# Designing a minibinder for acetylxylan esterase

The target is acetylxylan esterase from a Planctomycetaceae bacterium.

Target sequence: MFLVLGLVATIAHLPVSTNAAEKKKISLAKGKITLKAPDKWIPKKPKSRILEYEFAVPAIKPDRLDGRVTIMGASGGVKVNIDRWKGQFRNPSRKPKVEKGKVSGQTVHFVDVVGTYLPPPFTREKQIPKARMLGAIVETEKYGLQFIKLYGPEATITAHEAAFKAMLNSLMVAK

Starting binder: EIDYGLITLAGLRFLSPDELKELLRLTKAAGRKNPGNARMFRRAIRLIRKRIAQVRRATRKEDREAIASGTMPPNRRAA

Modelled complex:
């Protein structure tokens, strides 16, 4: 029985389809800022006109509620908005984690909060017990702040943490 | 859905500056559609405007502190 080396197939030089890559591409600031969305996240029509993107993040058992991602450009203070995010949680099982780093030359603030998530009381949204939020604030020199927020049931958010970090590490900013 | 009668300064602390501006726009539009509840909508608008002012002052304070420490974000006017 002979091993046939000539069965290594002809390498196709045809262009790779760009449709799947474009569907995963998150474009902010009129294309000046991009991220690659994880394959498993489900695009949703944003609930508000100020949101650039919204995704559902599939729940893992025994969670029944999908996680939610929102992405928007914004102005304002970094600390002011981190404090706001922390203030949406009660009874945390650990202290909030706030870290500052660099991604693709940009300063990025990483926020990690656990506890009971409280929606604004004047909405019809429900609390999420044992919740987690992974947030990022991207500071750009020319295009302002970008807010990226992933929240939901703690186990579900934790299962998607690696995908969230991979998305952040795909950050590209023009110039 | 928004329950405009439940708007308070404490609850408005959950909203970003951009969310506050959007809520103000929606509240004004809802008030125009419901003239029979004008007092409720005037109260809601007043609270939202007050919160926006609070957040603006906090942001200016943060900016002054960042300038004083040499950590000011580089290009606020180019955005």

All structures and binding effects described here are computed, not measured.

## The target's loops and neighboring helix

Q: Binder Glu1, in a loop, and Gly11, in helix 1, only graze the target loop around Phe122. What do Glu1Tyr and Gly11Val do?

A: The modelled interface deteriorates, so the starting design remains the incumbent, the best so far. Tyr1 meets target Arg124 and Val11 meets target Pro121 and Phe122, but binder Leu12, Phe14 and Leu15 lose contacts. Added bulk may displace them.

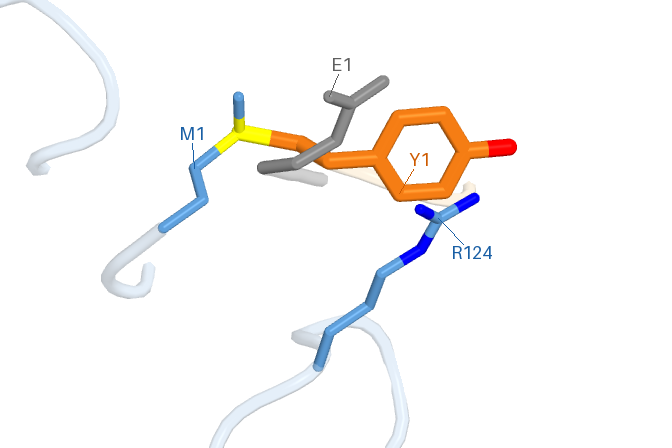
Glu1Tyr near target Met1 and Arg124, with the old side chain gray, the new one orange and target residues blue. Each close-up shows one of several predicted models, with close polar atoms joined by dashes; the text goes by what most predictions agree on, which may be fewer bonds.

Q: Binder loop residue Ser16 brushes target Arg84, while Glu62 in helix 3 hydrogen-bonds to the backbone of target Val78, Lys79 and Val80. How do Ser16Asp and Glu62Trp fare?

A: Predicted affinity is far lower. Asp16 gains a salt bridge to target Arg84, but Trp62 finds no stable contact and the binder shifts. Glutamate probably caps the exposed backbone amides at the start of the target helix, which tryptophan cannot do.

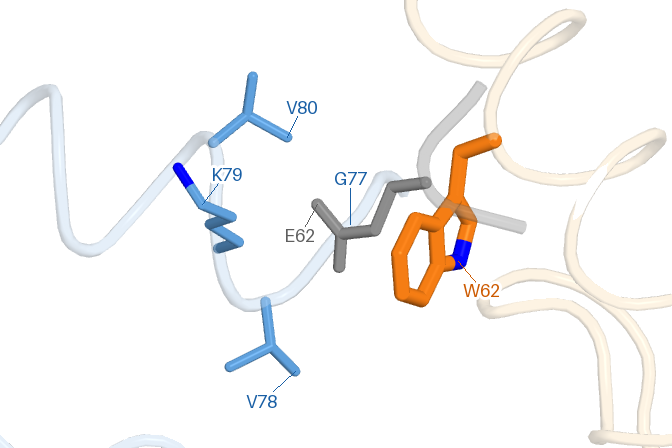
Glu62Trp beside target Gly77, Val78, Lys79 and Val80.

Q: In binder helix 2, Asp18 touches target Met72 and Ala74, and Glu22 forms a salt bridge with target Arg49. What follows from Asp18Asn and Glu22Lys?

A: The pair is expected to hurt greatly. Asn18 hydrogen-bonds to the backbone of target Gly73, while Lys22 touches only target Ile50. A positive charge beside target Arg49 is plausibly repelled.

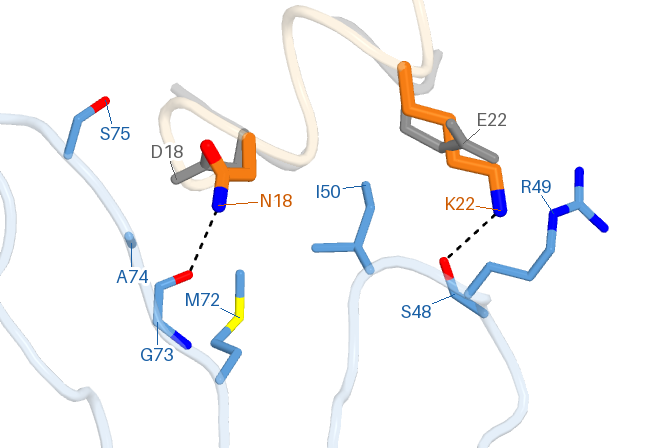
Asp18Asn and Glu22Lys with target Arg49, Ile50, Gly73 and Ala74.

Q: Suppose Asp18Asn comes with Ala79Gln, at the binder's tail end, which has no lasting target contact?

A: Predicted affinity is about the same, and neither change is kept. Asn18 hydrogen-bonds to target Gly73 and Ser75, and Gln79 only skims the latter. This points to Glu22Lys as the previous trial's problem.

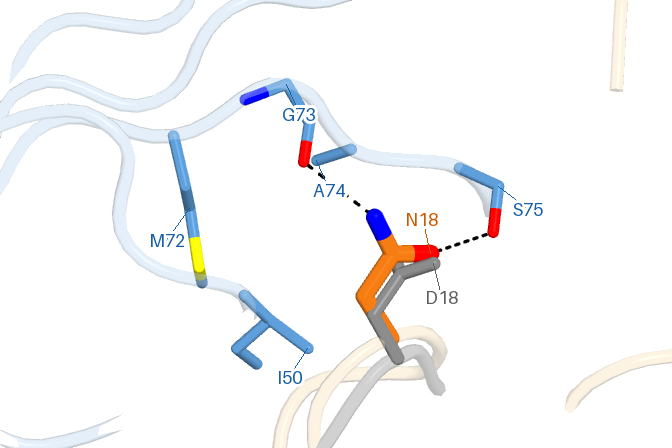
Asp18Asn near target Met72, Gly73, Ala74 and Ser75.

Q: Neither alanine ending the binder holds on to the target. What about Ala78Gln and Ala79Ser?

A: The predicted effect is neutral, and the incumbent stays. The new residues make no steady contact either, which likely explains it.

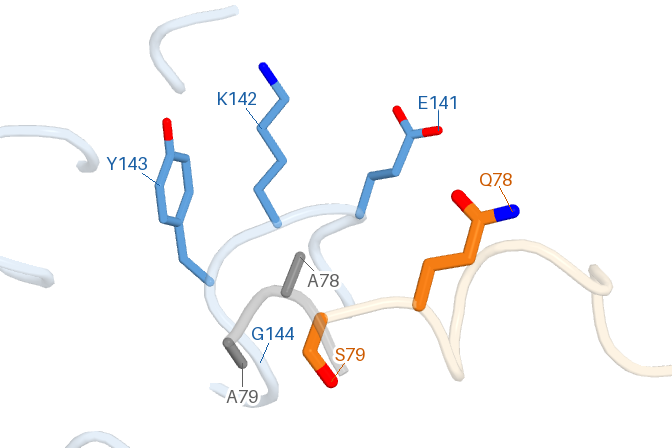
Ala78Gln and Ala79Ser with target Glu141 through Gly144.

## Around the target's proline-rich loop and Arg49

Q: Phe14 in binder helix 1 lies against target Leu118 through Pro121, and binder loop residue Asn75 touches target Glu141. What do Phe14Trp and Asn75Ser bring?

A: The modelled interface improves, and both changes enter the incumbent. Trp14 keeps the loop contacts, reaches target Gln88 and hydrogen-bonds to the backbone of target Leu118. Ser75 makes only glancing contact. Tryptophan's larger ring and NH donor offer a likely explanation, though the trial does not separate the changes.

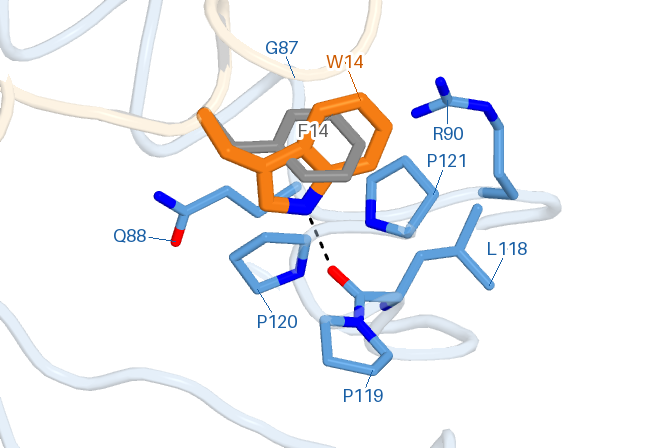
Phe14Trp among target Gln88 and Leu118 through Pro121.

Q: Leu12 in binder helix 1 rests on target Phe122, and Glu22 on target Arg49 and Ile50. How do Leu12Val and Glu22Val compare?

A: They are predicted to diminish binding sharply. Val12 still reaches target Phe122, but Val22 disengages and binder Trp14 loses part of its hold on the loop. Removing the negative charge near target Arg49 is a likely cost.

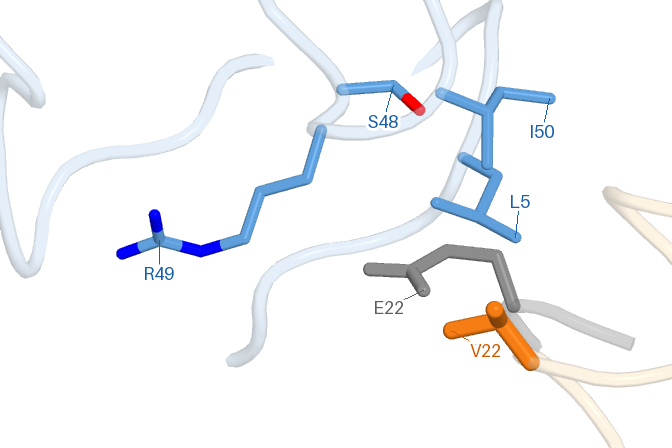
Glu22Val beside target Ser48, Arg49 and Ile50.

Q: Binder loop residue Asp3 shares a backbone hydrogen bond with target Phe122, and Glu19 in helix 2 forms a salt bridge with target Arg84. What happens with Asp3Gln and Glu19Leu?

A: The predicted effect is strongly negative. Gln3 preserves the backbone bond. Leu19 retains contact with target Ile50 but cannot pair with the arginine, probably the main loss. Binder Trp14 also loses its bond to target Leu118.

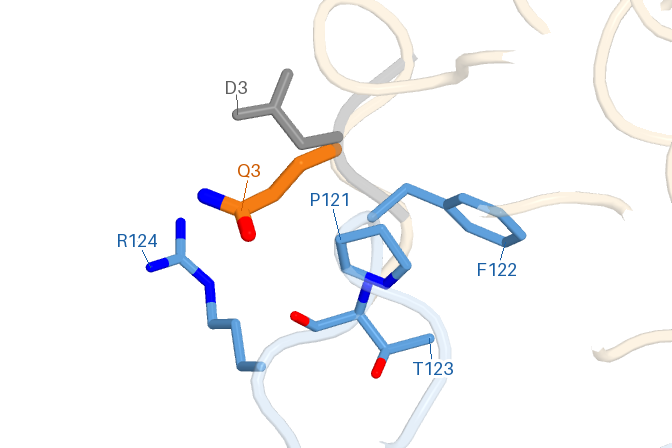
Asp3Gln beside target Pro121 through Arg124.

Q: Arg13 in binder helix 1 scarcely reaches target Arg84, while Glu22 pairs with target Arg49. What comes of Arg13Lys and Glu22Asp?

A: Predicted binding hardly moves, so the incumbent stands. Lys13 remains peripheral, and Asp22 touches target Ile50 without the salt bridge. A nearby negative charge may therefore be enough.

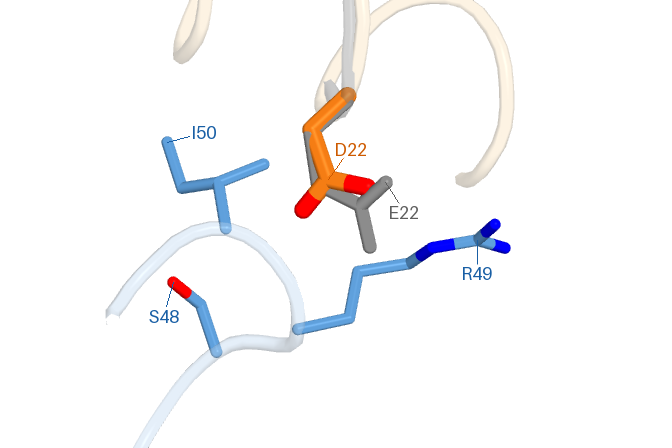
Glu22Asp with target Ser48, Arg49 and Ile50.

Q: In the incumbent, Glu1 leans on target Arg124 and Glu22 on target Arg49. What is the effect of Glu1Asp and Glu22Gln?

A: The modelled interface deteriorates badly. Asp1 forms a salt bridge with target Arg124, but Gln22 nearly loses contact, and binder Glu19 loses its bridge to target Arg84. Glutamine matches glutamate in size, again suggesting that charge matters here.

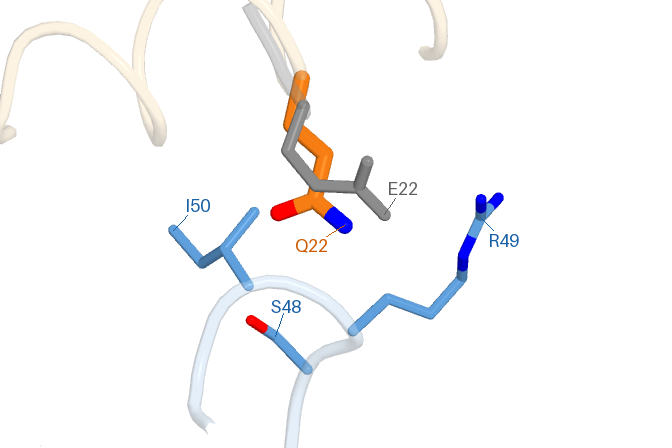
Glu22Gln near target Ser48, Arg49 and Ile50.

Q: Arg25 in binder helix 2 sits against the similarly charged target Arg49, and Glu62 caps the target helix. How do Arg25Asn and Glu62Trp turn out?

A: Predicted affinity is much lower. Asn25 leaves the interface, and Trp62 touches target Lys79 without the backbone hydrogen bonds. Losing the cap, common to both Glu62Trp trials, probably outweighs any relief from repulsion.

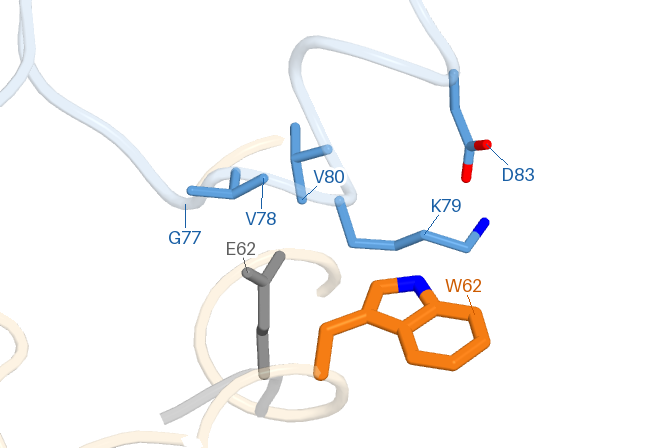
Glu62Trp with target Gly77 through Val80 and Asp83.

## Around target Phe122

Q: Binder Glu1 contacts target Arg124, and Leu23 in helix 2 contacts target Phe122. What do Glu1Arg and Leu23Asn do?

A: They are expected to hurt severely. Arg1 puts a like charge beside target Arg124, Asn23 sets a polar group against the aromatic ring, and binder Glu19 loses its salt bridge. Either change could be responsible.

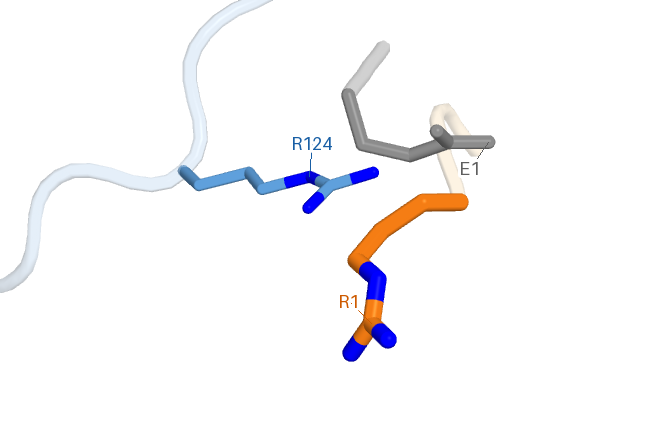
Glu1Arg near target Arg124, with the old binder laid onto the new pose.

Q: In the binder's loops, Leu15 touches target Phe122 and Pro74 touches target Glu141. What about Leu15Phe and Pro74Leu?

A: The predicted effect is negligible, and neither is retained. Phe15 adds target Thr123, and Leu74 moves to target Glu139. Contacts lost by binder Trp14 and Leu23 may offset the gains.

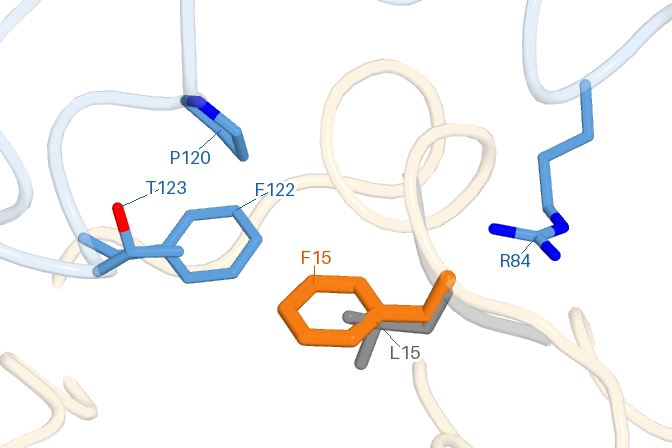
Leu15Phe among target Arg84, Pro120, Phe122 and Thr123.

Q: Binder loop residue Ile2 grazes target Phe122, while binder Leu23 lies against it. What follows from Ile2Val and Leu23Ser?

A: The pair is predicted to diminish binding greatly. Val2 stays marginal, Ser23 loses contact, and binder Trp14 and Glu19 lose their bonds to target Arg84. Both polar replacements of Leu23 accompany that broken salt bridge, so leucine may steady the surrounding interface.

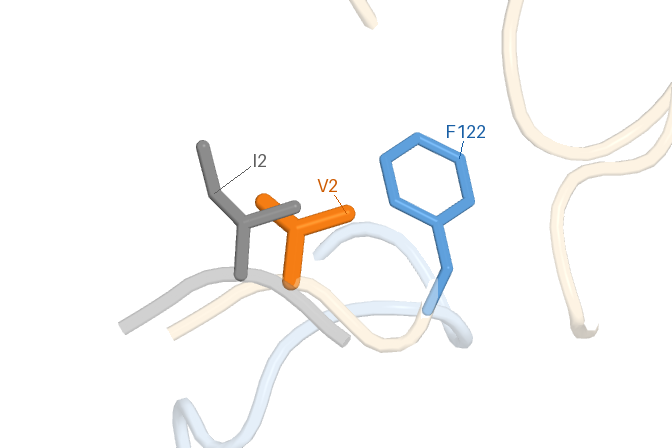
Ile2Val beside target Phe122.

## Around target Met72 and Ser75

Q: In binder helix 2, Pro17 brushes target Ser75 and Asn81, while Asp18 now touches target Met72 and bonds to the Ser75 backbone. How do Pro17Leu and Asp18Glu fare?

A: They are predicted to boost binding, and both join the incumbent. Leu17 stays peripheral, while Glu18 adds contact with target Ala74 and a hydrogen bond to the Ser75 side chain. Glutamate's longer reach may help, although replacing proline could also contribute.

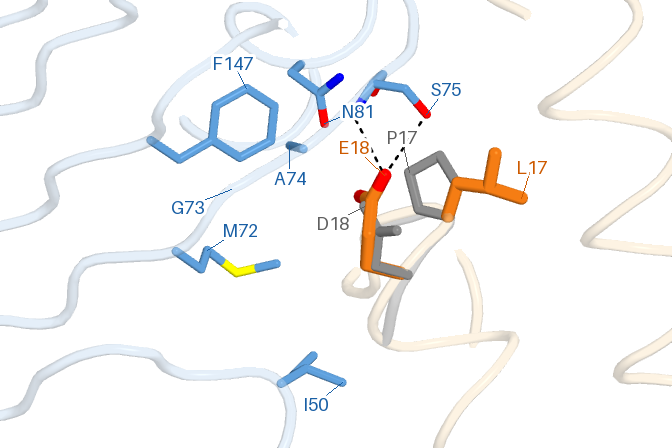
Pro17Leu and Asp18Glu with target Met72, Ala74, Ser75 and Asn81.

Q: Binder Glu1 now only skims target Arg124, and Ser16 lightly touches target Met72, Arg84 and Phe147. What do Glu1Ile and Ser16Tyr bring?

A: Predicted affinity is far lower. Ile1 meets target Arg124, and Tyr16 lodges among target Met72, Ala74, Arg84 and Phe147, hydrogen-bonding to target Trp85. However, binder Trp14, Glu18 and Glu19 all lose interactions, including the Arg84 salt bridge. The bulky ring may crowd them out.

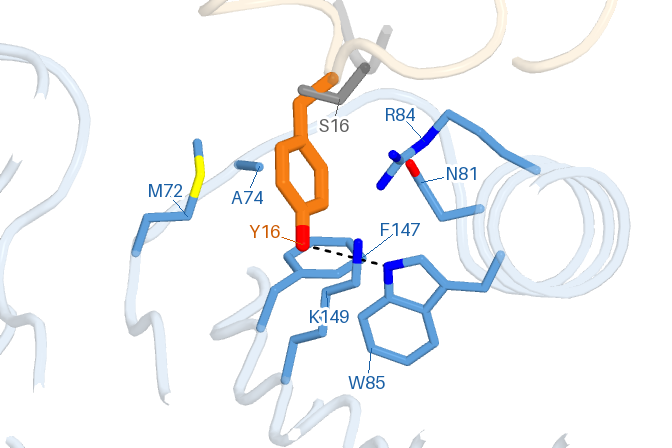
Ser16Tyr among target Met72, Arg84, Trp85 and Phe147.

## The whole interface

The best design carries Phe14Trp, Pro17Leu, Asp18Glu and Asn75Ser. Its interface is modelled with confidence, and its predicted binding is far better than the starting design's.

Final binder: EIDYGLITLAGLRWLSLEELKELLRLTKAAGRKNPGNARMFRRAIRLIRKRIAQVRRATRKEDREAIASGTMPPSRRAA

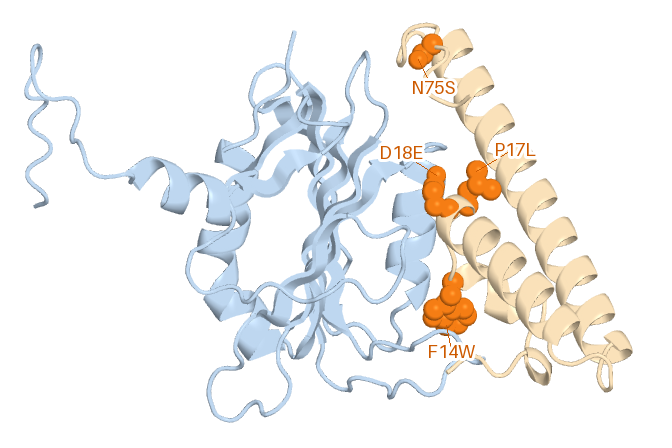
The final complex, with the target pale blue, the binder pale orange and side chains that differ from the start as orange spheres.

The predictions favor tryptophan at binder position 14 against the target's proline-rich loop, with nonpolar binder residues 6, 7, 12, 15 and 23 surrounding target Phe122. They also favor well-placed acids on the binder: Glu18 by target Ser75, Glu19 by target Arg84, glutamate or aspartate at 22 by target Arg49, and Glu62 capping the target helix.

Because changes come in pairs, individual roles remain inferences. Still, the predictions argue against removing the charge at binder positions 19, 22 or 62, making 23 polar, or adding bulk at 11 or 16 that gains contacts at its neighbors' expense.